The target, Amicyanin-alpha from Hyphomicrobiaceae: MRSVWRRAALIVLAQALAVPAPAGEVVQVKINDLAFVPAEITVKVGDKIEWVNEDFIDHTATAKSGEWDVMVPAGKSGQVPLDHAATITYFCRVHPGMTGTIQVSADR

The starting binder, a 116-residue nanobody (VHH): QLQLVESGGGLVQAGGSLRLSCTASGSTRLAGWFRQGPGKEREFVAVIKWSDGSSYYVDSVKGRFTISRDNAKNTLYLQMNSLKSEDTAVYYCAARSPRDSLETYWGKGTRVTVSS

This is the structural model for those sequences.
């Protein structure tokens, strides 16, 4: 009875030891010379994009779908979470020739 | 160190034109114009990417102002047409050097006064 009870407790403890899900990464994209650098990236669901504006003028990162519009003032940063698999094209609303592509993969 | 010297400011009647120049001591990669009116913060006017001449403007100057560059002279221009009293400001040239993407160099400014 004690050995069966100890084995049952170990099974319960093993089931109670949940491994935390891996945290998403913050993937940086620089804004430099009226460009997103890199212009094309692949990331995973659960990641965030952080735009770091190294220009002396304000920019946006605006999804063509309209799902987000991130203001990135000169010398500042802005973030967006990526919560689903997609190919996202985006641009700066002030400088429409500034374009980028994010491939969001469901794979880990 | 990149040095920037503005010229071409002055007094002009409303509806008139001026051309500002900014001569750089070396190569630039991103260059532009800002302005500061009395009691106001410095505001963006226009920017040009040196490599391909792509240019962008604040909405209030679109169709009236043209930014350009002359690579042989390391000189940035702002052609200002149809000037309005609200264009009265000190105009500053700004640039990024190819060598230091994090530092913005500024000129000392040139005054533009638009009289009614």
């Amino acid at each position: 009875m004690r050995s069966v009870w100890r084995r049952a407790a170990l099974i319960v403890l093993a089931q109670a030891l949940a491994v935390p899900a891996p945290a998403g990464e913050v993937v940086q994209v620089k804004i430099n010379d009226l460009a997103f650098v890199p212009a094309e990236i692949t990331v995973k669901v659960g990641d965030k994009i952080e735009w770091v504006n190294e220009d002396f003028i304000d920019h946006t990162a605006t999804a063509k779908s309209g799902e987000w519009d991130v203001m990135v003032p000169a010398g500042k940063s802005g973030q967006v979470p990526l919560d689903h698999a997609a190919t996202i094209t985006y641009f700066c609303r002030v400088h429409p020739g500034m374009t980028g592509t994010i491939q969001v993969s469901a794979d880990r | 160190q990149l040095q920037l010297v503005e010229s071409g400011g002055g007094l002009v009647q409303a509806g008139g034109s001026l051309r500002l120049s900014c001569t750089a001591s070396g190569s630039t990669r991103l260059a532009g114009w800002f302005r500061q009116g009395p009691g106001k913060e410095r505001e963006f006017v226009a920017v040009i990417k040196w490599s391909d001449g792509s240019s962008y403007y604040v909405d209030s100057v679109k169709g009236r102002f043209t930014i350009s560059r002359d690579n042989a002279k390391n000189t940035l221009y702002l052609q200002m047409n149809s000037l309005k009293s609200e264009d009265t400001a000190v105009y500053y040239c700004a640039a990024r050097s190819p060598r230091d993407s994090l530092e913005t160099y500024w000129g000392k400014g040139t005054r533009v006064t638009v009289s009614s």

The site lay mostly on target loops, where the hydrophobic Leu34, Phe56 and Ile57 were bordered by His95 and by a polar, largely acidic rim of Asn32, Asp33, Glu54 and Asp55. The starting binder surrounded target Phe56 with Leu30, Phe34, Val47, Ala94, Arg96 and Thr104, while its Arg29, Lys49 and Arg96 hydrogen-bonded to the rim. Numbering is sequential along each chain and follows no antibody scheme.

All structures and changes in binding described here were computed, not measured. Each variant was made from and compared with the baseline, meaning the best design up to that point.

Under Arg29His+Gly32Val+Arg96Ala, predicted affinity moved sharply downward. In the baseline, binder Arg29 hydrogen-bonded to target Asn32, binder Arg96 bonded to the backbone of target Glu54, and binder Gly32 grazed target Phe56. The variant could not be placed reliably on the target, so its contacts were unknown. Lost hydrogen bonds or crowding by valine may have contributed.

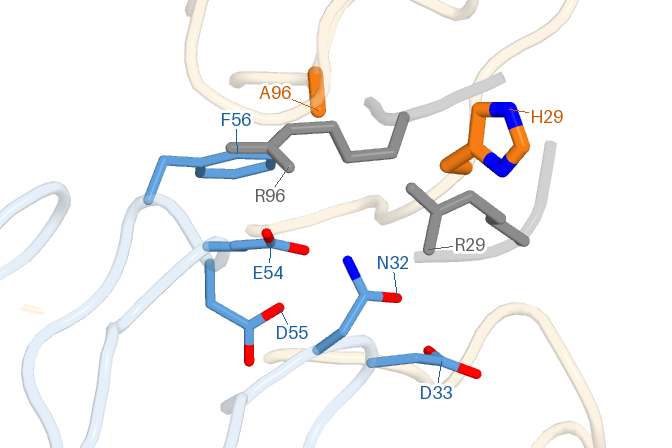
Arg96Ala and Arg29His near target Asn32, Glu54 and Phe56, with old side chains in gray, new ones in orange and target residues in blue. Throughout, dashed lines are the polar contacts of just the one model drawn; the discussion ignores those that don't recur across predictions.

Per the model, Ala31Gly+Gly32Leu greatly lowered affinity for the target. Both binder positions, at the end of the CDR1 loop, had only brushed target Phe56, and no dependable binding mode emerged after the edits. A light contact need not mean spare room: glycine may have been leaving space for the target's ring.

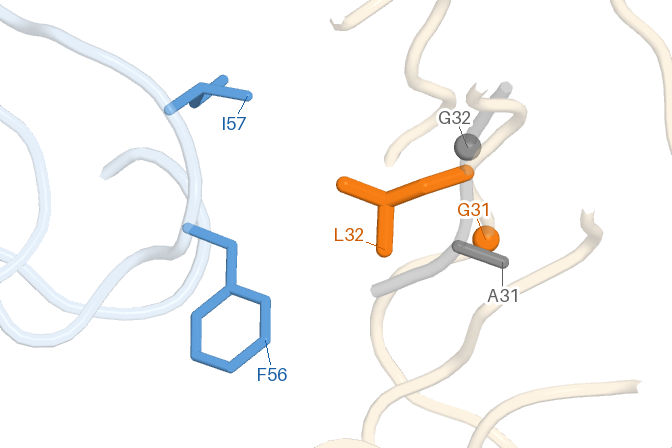
Gly32Leu and Ala31Gly beside target Phe56 and Ile57.

Once Tyr56Arg+Thr104Ser was introduced, the binder was predicted to bind more loosely. Binder Tyr56, just past CDR2, had rested against target Leu34 and His95, and binder Thr104 in CDR3 against target Phe56. The new geometry was uncertain, but trading an aromatic ring for a flexible cation and removing a methyl group could each have cost nonpolar contact.

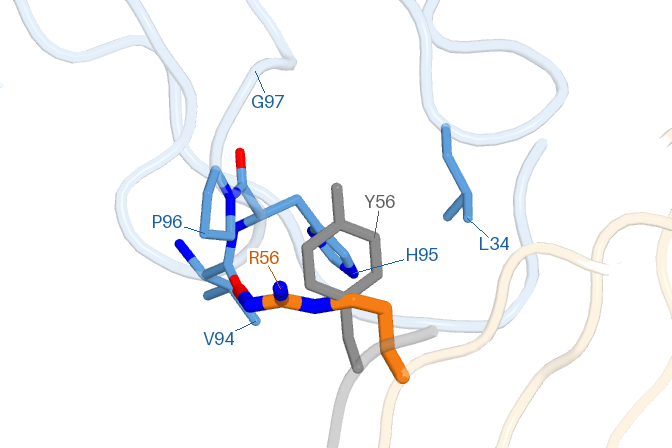
Tyr56Arg near target Leu34, His95 and Pro96.

The Gly32Leu+Tyr56Arg variant showed much reduced binding in the prediction. It added bulk where the binder had skimmed target Phe56 and removed the ring that had covered target Leu34 and His95. No trustworthy complex resulted, and the effects of the two edits could not be separated.

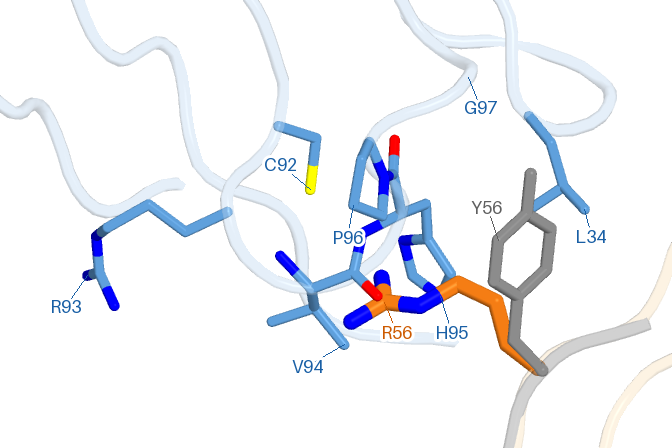
Tyr56Arg, overlaid on the earlier design's pose, near target Leu34 and His95.

In the Lys49Ile+Ala94Met variant, the modelled association with the target was far weaker than in the baseline. Binder Lys49 in CDR2 had donated a hydrogen bond to the backbone of target Asp33, which an isoleucine side chain cannot do. Binder Ala94, at the base of CDR3, had sat against target Phe56, where methionine was perhaps too long. The variant's placement remained unresolved.

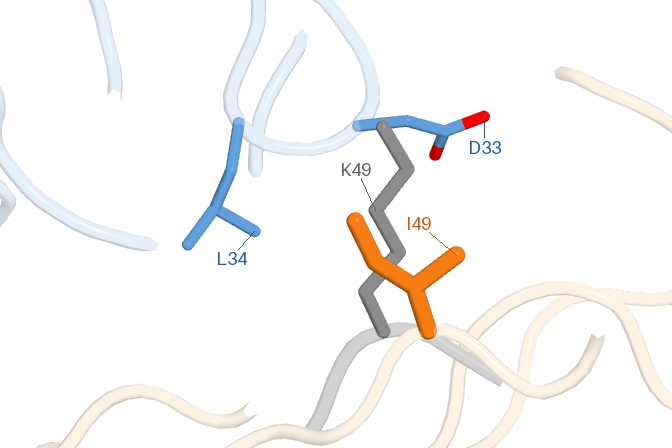
Lys49Ile beside target Asp33 and Leu34.

The Gly32Val+Ala94Met variant's predicted affinity, compared with that of the baseline, was far lower. Both edits enlarged small binder residues facing target Phe56, and the model found no convincing fit. Since no polar side chain was removed, the simplest inference was that extra bulk filled the space the ring needed.

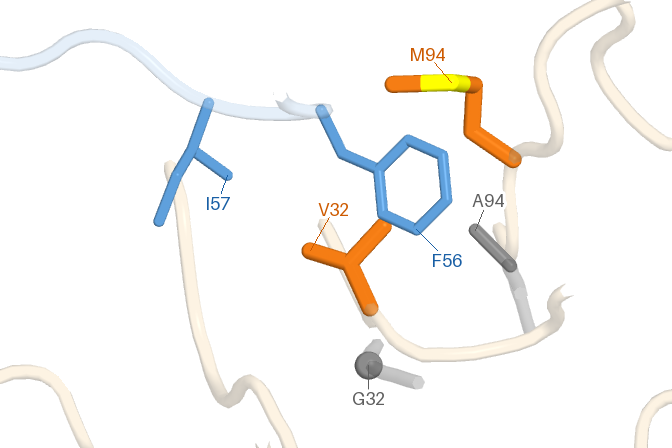
Ala94Met and Gly32Val next to target Phe56 and Ile57.

Under Val47His+Ala94Met+Arg96Tyr, computed affinity fell steeply. All three original binder residues had touched target Phe56, with Val47 also meeting target Ile57 and Arg96 bonding to the target Glu54 backbone. The new contacts could not be established. Bulkier groups around the ring, including a polar histidine on a hydrophobic surface, plausibly spoiled the fit.

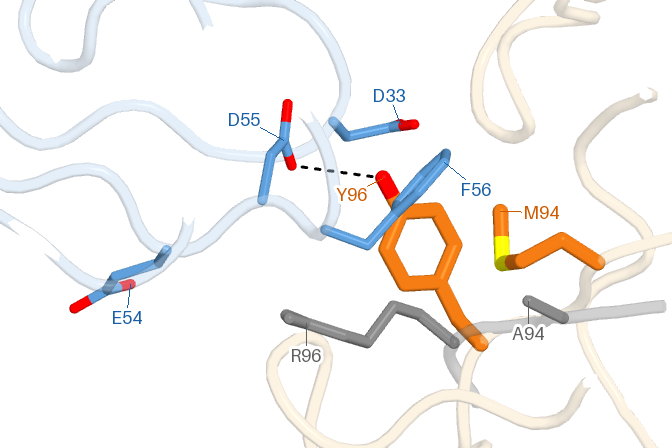
Arg96Tyr and Ala94Met near target Glu54, Asp55 and Phe56.

Per the model, Arg96Ser boosted affinity for the target, and this variant became the baseline. The CDR3 residue gave up its hydrogen bond to the target Glu54 backbone and its contact with Asp55, but still touched Phe56. Binder Leu30 now reached target Ile57 as well. The shorter side chain may have let the hydrophobic surfaces settle together, outweighing the lost bond.

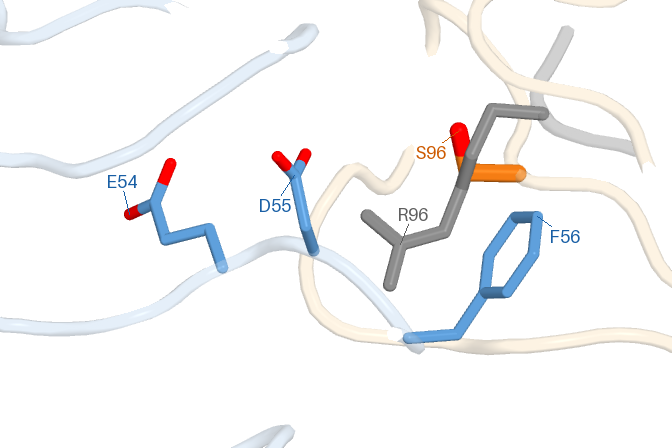
Arg96Ser beside target Glu54, Asp55 and Phe56.

Once Leu30Tyr was introduced, the binder was expected to bind far more loosely. Binder Leu30 in CDR1 had nestled among target Leu34, Asp55, Phe56 and Ile57, and this edit alone left the complex without a reliable arrangement. Tyrosine's longer, rigid, hydroxyl-tipped side chain probably did not fit the space that leucine filled.

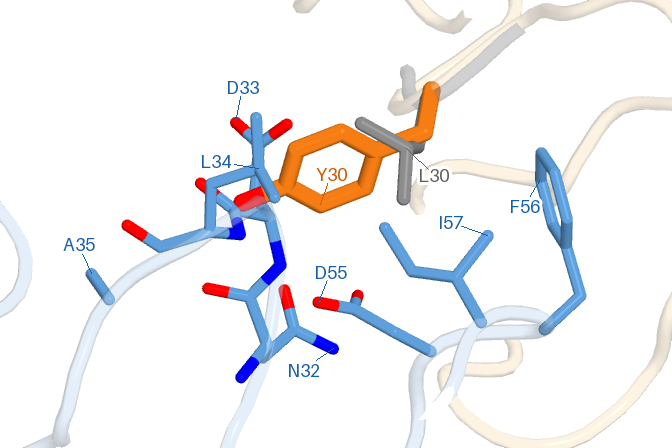
Leu30Tyr, overlaid on the earlier design's pose, among target Leu34, Asp55, Phe56 and Ile57.

The Gly32Tyr+Val47Glu variant showed greatly reduced binding in the model. It put a large ring where binder Gly32 had just reached target Phe56, and a carboxylate where binder Val47 had met target Phe56 and Ile57. Crowding and the cost of burying a charge were both plausible, though there was no dependable structure to check.

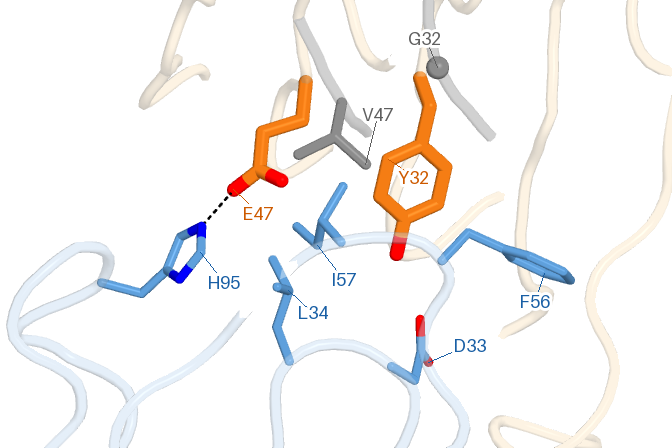
Val47Glu and Gly32Tyr near target Leu34, Phe56 and Ile57.

In the Arg29Asn+Leu102Lys variant, predicted binding was stronger than in the baseline, and both edits were carried forward. Binder Asn29 stayed against target Asp33 but lacked arginine's hydrogen bond to target Asn32. Binder Lys102 in CDR3 lay against target Glu54, as leucine had. A positive charge beside that acid may have helped, although the contacts alone did not explain the gain.

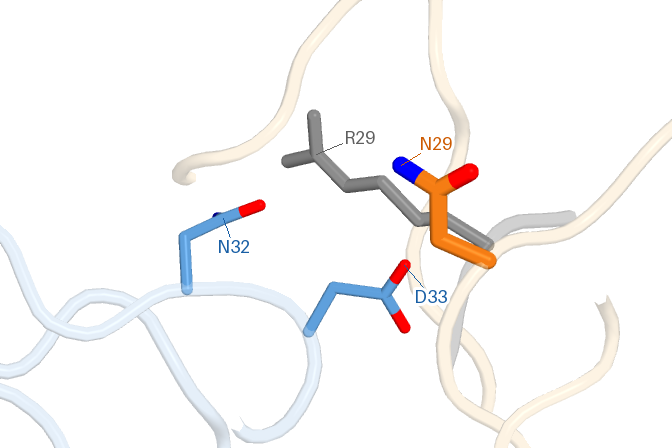
Arg29Asn beside target Asn32 and Asp33.

The Leu30Val variant's computed affinity was far lower than the baseline's. Valine kept target Leu34 and Phe56 and picked up Asp33, but lost Asp55 and Ile57, while binder Val47 came away from target Phe56. A new salt bridge from binder Lys102 to target Glu54 did not compensate, and that lysine also approached the like-charged target Lys30. The shorter, beta-branched valine apparently lacked the reach to hold the hydrophobic center together.

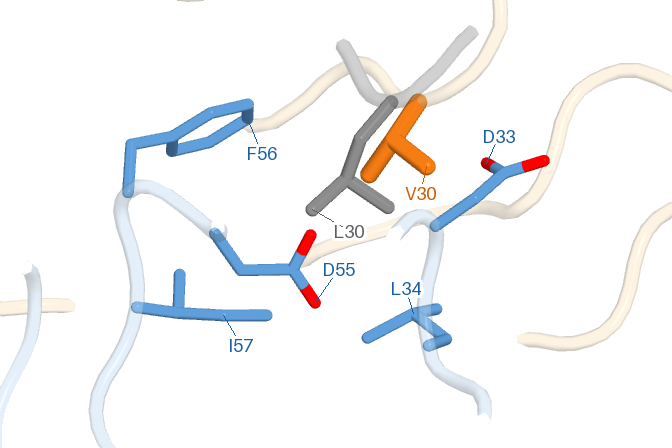
Leu30Val among target Asp33, Leu34, Asp55, Phe56 and Ile57.

Under Asn29Arg+Ser96Gln, predicted affinity hardly moved, and the baseline was retained. Binder Arg29 gained a hydrogen bond to target Asn32 and a salt bridge to Asp55, and binder Gln96 bonded to the target Glu54 backbone. Meanwhile binder Leu30 lost target Ile57, binder Lys49 lost target Leu34, and binder Ser101 lost a backbone hydrogen bond with target Asn32. The gains and losses seemed to cancel.

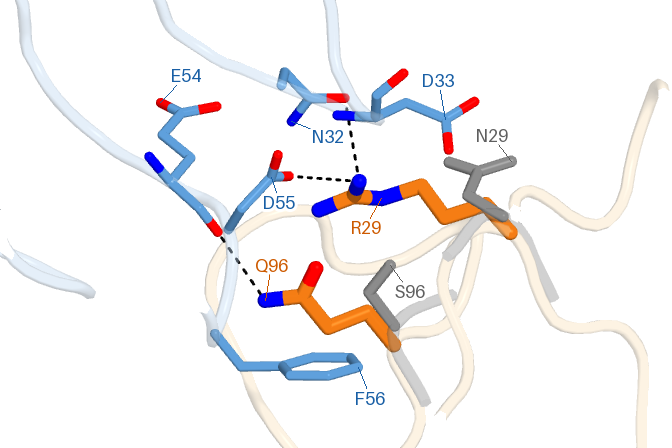
Asn29Arg and Ser96Gln near target Asn32, Glu54, Asp55 and Phe56.

Per the model, Val47Trp+Ala94Trp+Ser101Arg lowered affinity severely. Binder Val47 and Ala94 had flanked target Phe56, and binder Ser101 in CDR3 had hydrogen-bonded to target Asn32 and Glu54. The variant found no clear position on the target. Two tryptophans probably overfilled the pocket, though the loss of serine could also have mattered.

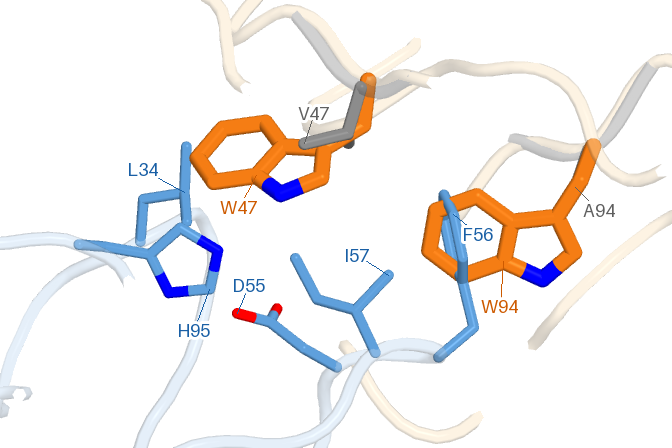
Val47Trp and Ala94Trp, overlaid on the earlier design's pose, around target Phe56 and Ile57.

Once Lys49Met+Ser101Tyr was introduced, the modelled binder held the target much more loosely. Binder Met49 still touched target Asp33, but without lysine's hydrogen bond to its backbone or the contact with target Leu34. Binder Tyr101 leaned on target Asn32, whereas serine had bonded to both Asn32 and Glu54. Simple contact seemed a poor substitute for hydrogen bonds on this part of the rim.

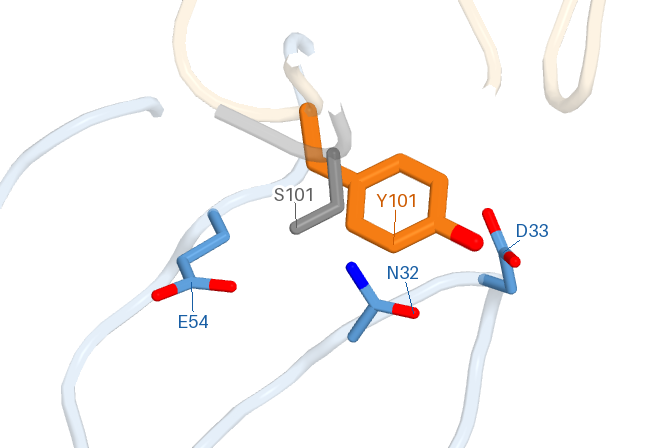
Ser101Tyr beside target Asn32, Asp33 and Glu54.

The Asn29Arg+Lys49Arg+Ser54Val variant showed improved predicted binding and became the baseline. Binder Arg29 added a hydrogen bond to target Asn32 and a salt bridge to Asp33. Binder Arg49 bonded to the backbones of both target Asp33 and Leu34, where lysine had bonded only to Asp33. Binder Val54 in CDR2 made a faint new contact with target Leu34, and the bond from binder Ser101 to target Asn32 shifted from backbone to side chain. Arginine's broad, positively charged donor group likely suited this rim, but no edit was tested alone.

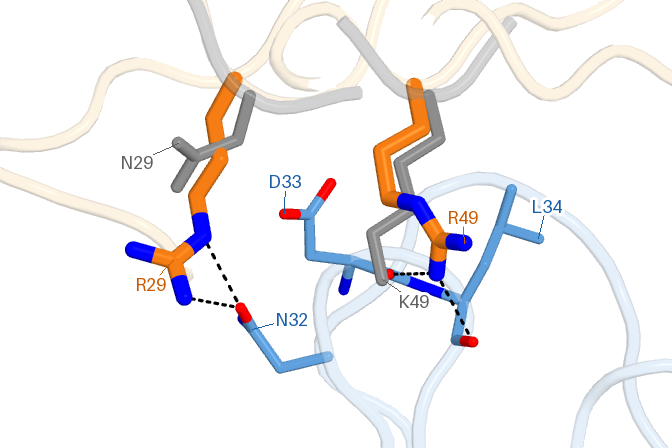
Lys49Arg and Asn29Arg beside target Asn32, Asp33 and Leu34.

In the Lys102Val variant, computed binding was about as strong as in the baseline, so lysine stayed. Both side chains rested against target Glu54. A charge at binder position 102 therefore appeared dispensable in this background, a reason for caution in crediting the earlier Arg29Asn+Leu102Lys gain to electrostatics.

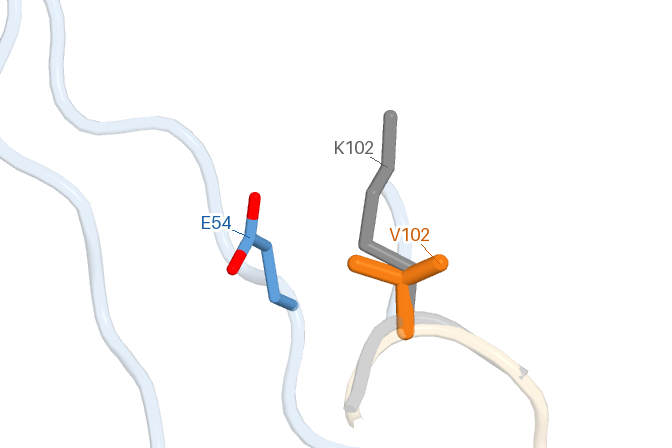
Lys102Val next to target Glu54.

The Ser96Arg+Arg99Ser+Lys102Leu variant's expected affinity was lower than that of the baseline. Binder Arg96 recovered its bond to the target Glu54 backbone and binder Val47 gained target Leu34, but binder Ser101 lost its bond to target Asn32. Binder position 102 still touched target Glu54, and position 99 had no lasting contact before or after. The result matched the earlier preference for serine over arginine at 96, without isolating it.

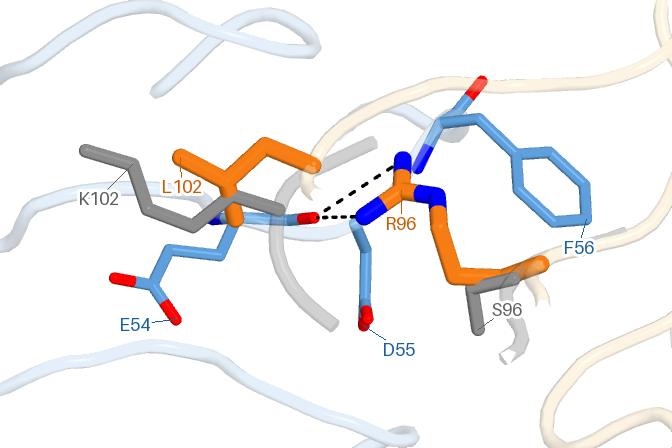
Ser96Arg and Lys102Leu near target Glu54, Asp55 and Phe56.

Under Ala31Val+Arg49Tyr+Ser101His, predicted affinity dropped a long way. Binder Arg49 had bonded to the target backbone at Asp33 and Leu34, binder Ser101 had bonded to target Asn32, and binder Ala31 had lightly touched target Phe56. With no credible complex to inspect, disrupted rim bonds and crowding both remained possible causes.

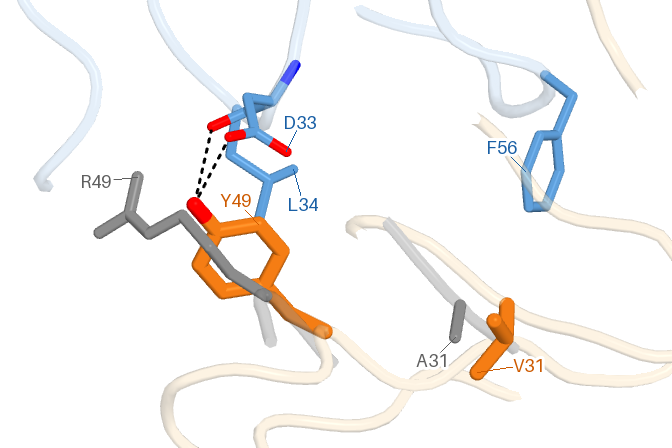
Arg49Tyr and Ala31Val near target Asp33, Leu34 and Phe56.

The best design overall carried Lys49Arg+Ser54Val+Arg96Ser+Leu102Lys, with position 29 back at its original arginine. It was predicted to bind far better than the start, through a confidently modelled interface.

Its sequence: QLQLVESGGGLVQAGGSLRLSCTASGSTRLAGWFRQGPGKEREFVAVIRWSDGVSYYVDSVKGRFTISRDNAKNTLYLQMNSLKSEDTAVYYCAASSPRDSKETYWGKGTRVTVSS

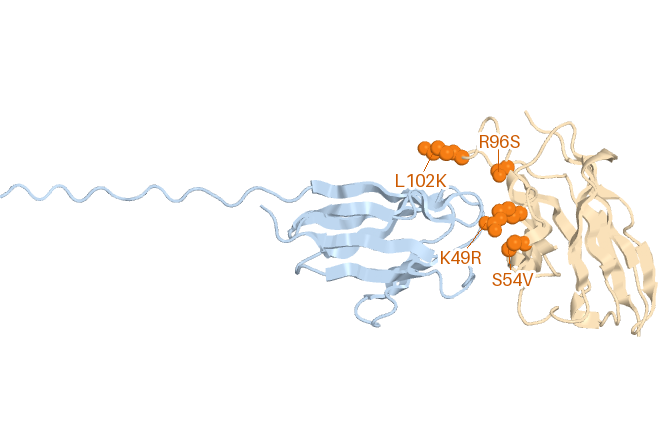
The whole final complex, with the target in pale blue, the binder in pale orange and side chains that differ from the start as orange spheres.

Taken together, the predictions favored a close-fitting hydrophobic cradle for target Phe56 and Ile57, built from binder Leu30, Phe34, Phe44, Val47, Ala94 and Thr104, with binder Tyr56 covering target Leu34 and His95. The evidence was clearest at binder position 30, where leucine far outperformed both valine and tyrosine, and at 96, where serine beat arginine. The binder's Phe34 and Phe44 were never varied. Every variant that enlarged binder Gly32 or Ala94, or replaced Val47, fared far worse, although always alongside other edits.

On the rim, the predictions favored hydrogen-bonding side chains facing target Asn32, Asp33 and the Leu34 backbone: arginine at binder position 49, serine at 101, and arginine at 29, where asparagine also served. Binder position 102 accepted lysine or valine. They argued against adding bulk around target Phe56, putting polar groups into the cradle at position 47, or placing hydrophobic or aromatic residues at 49 and 101. Extra polar bonds brought no predicted benefit when the hydrophobic center loosened as it did under Leu30Val.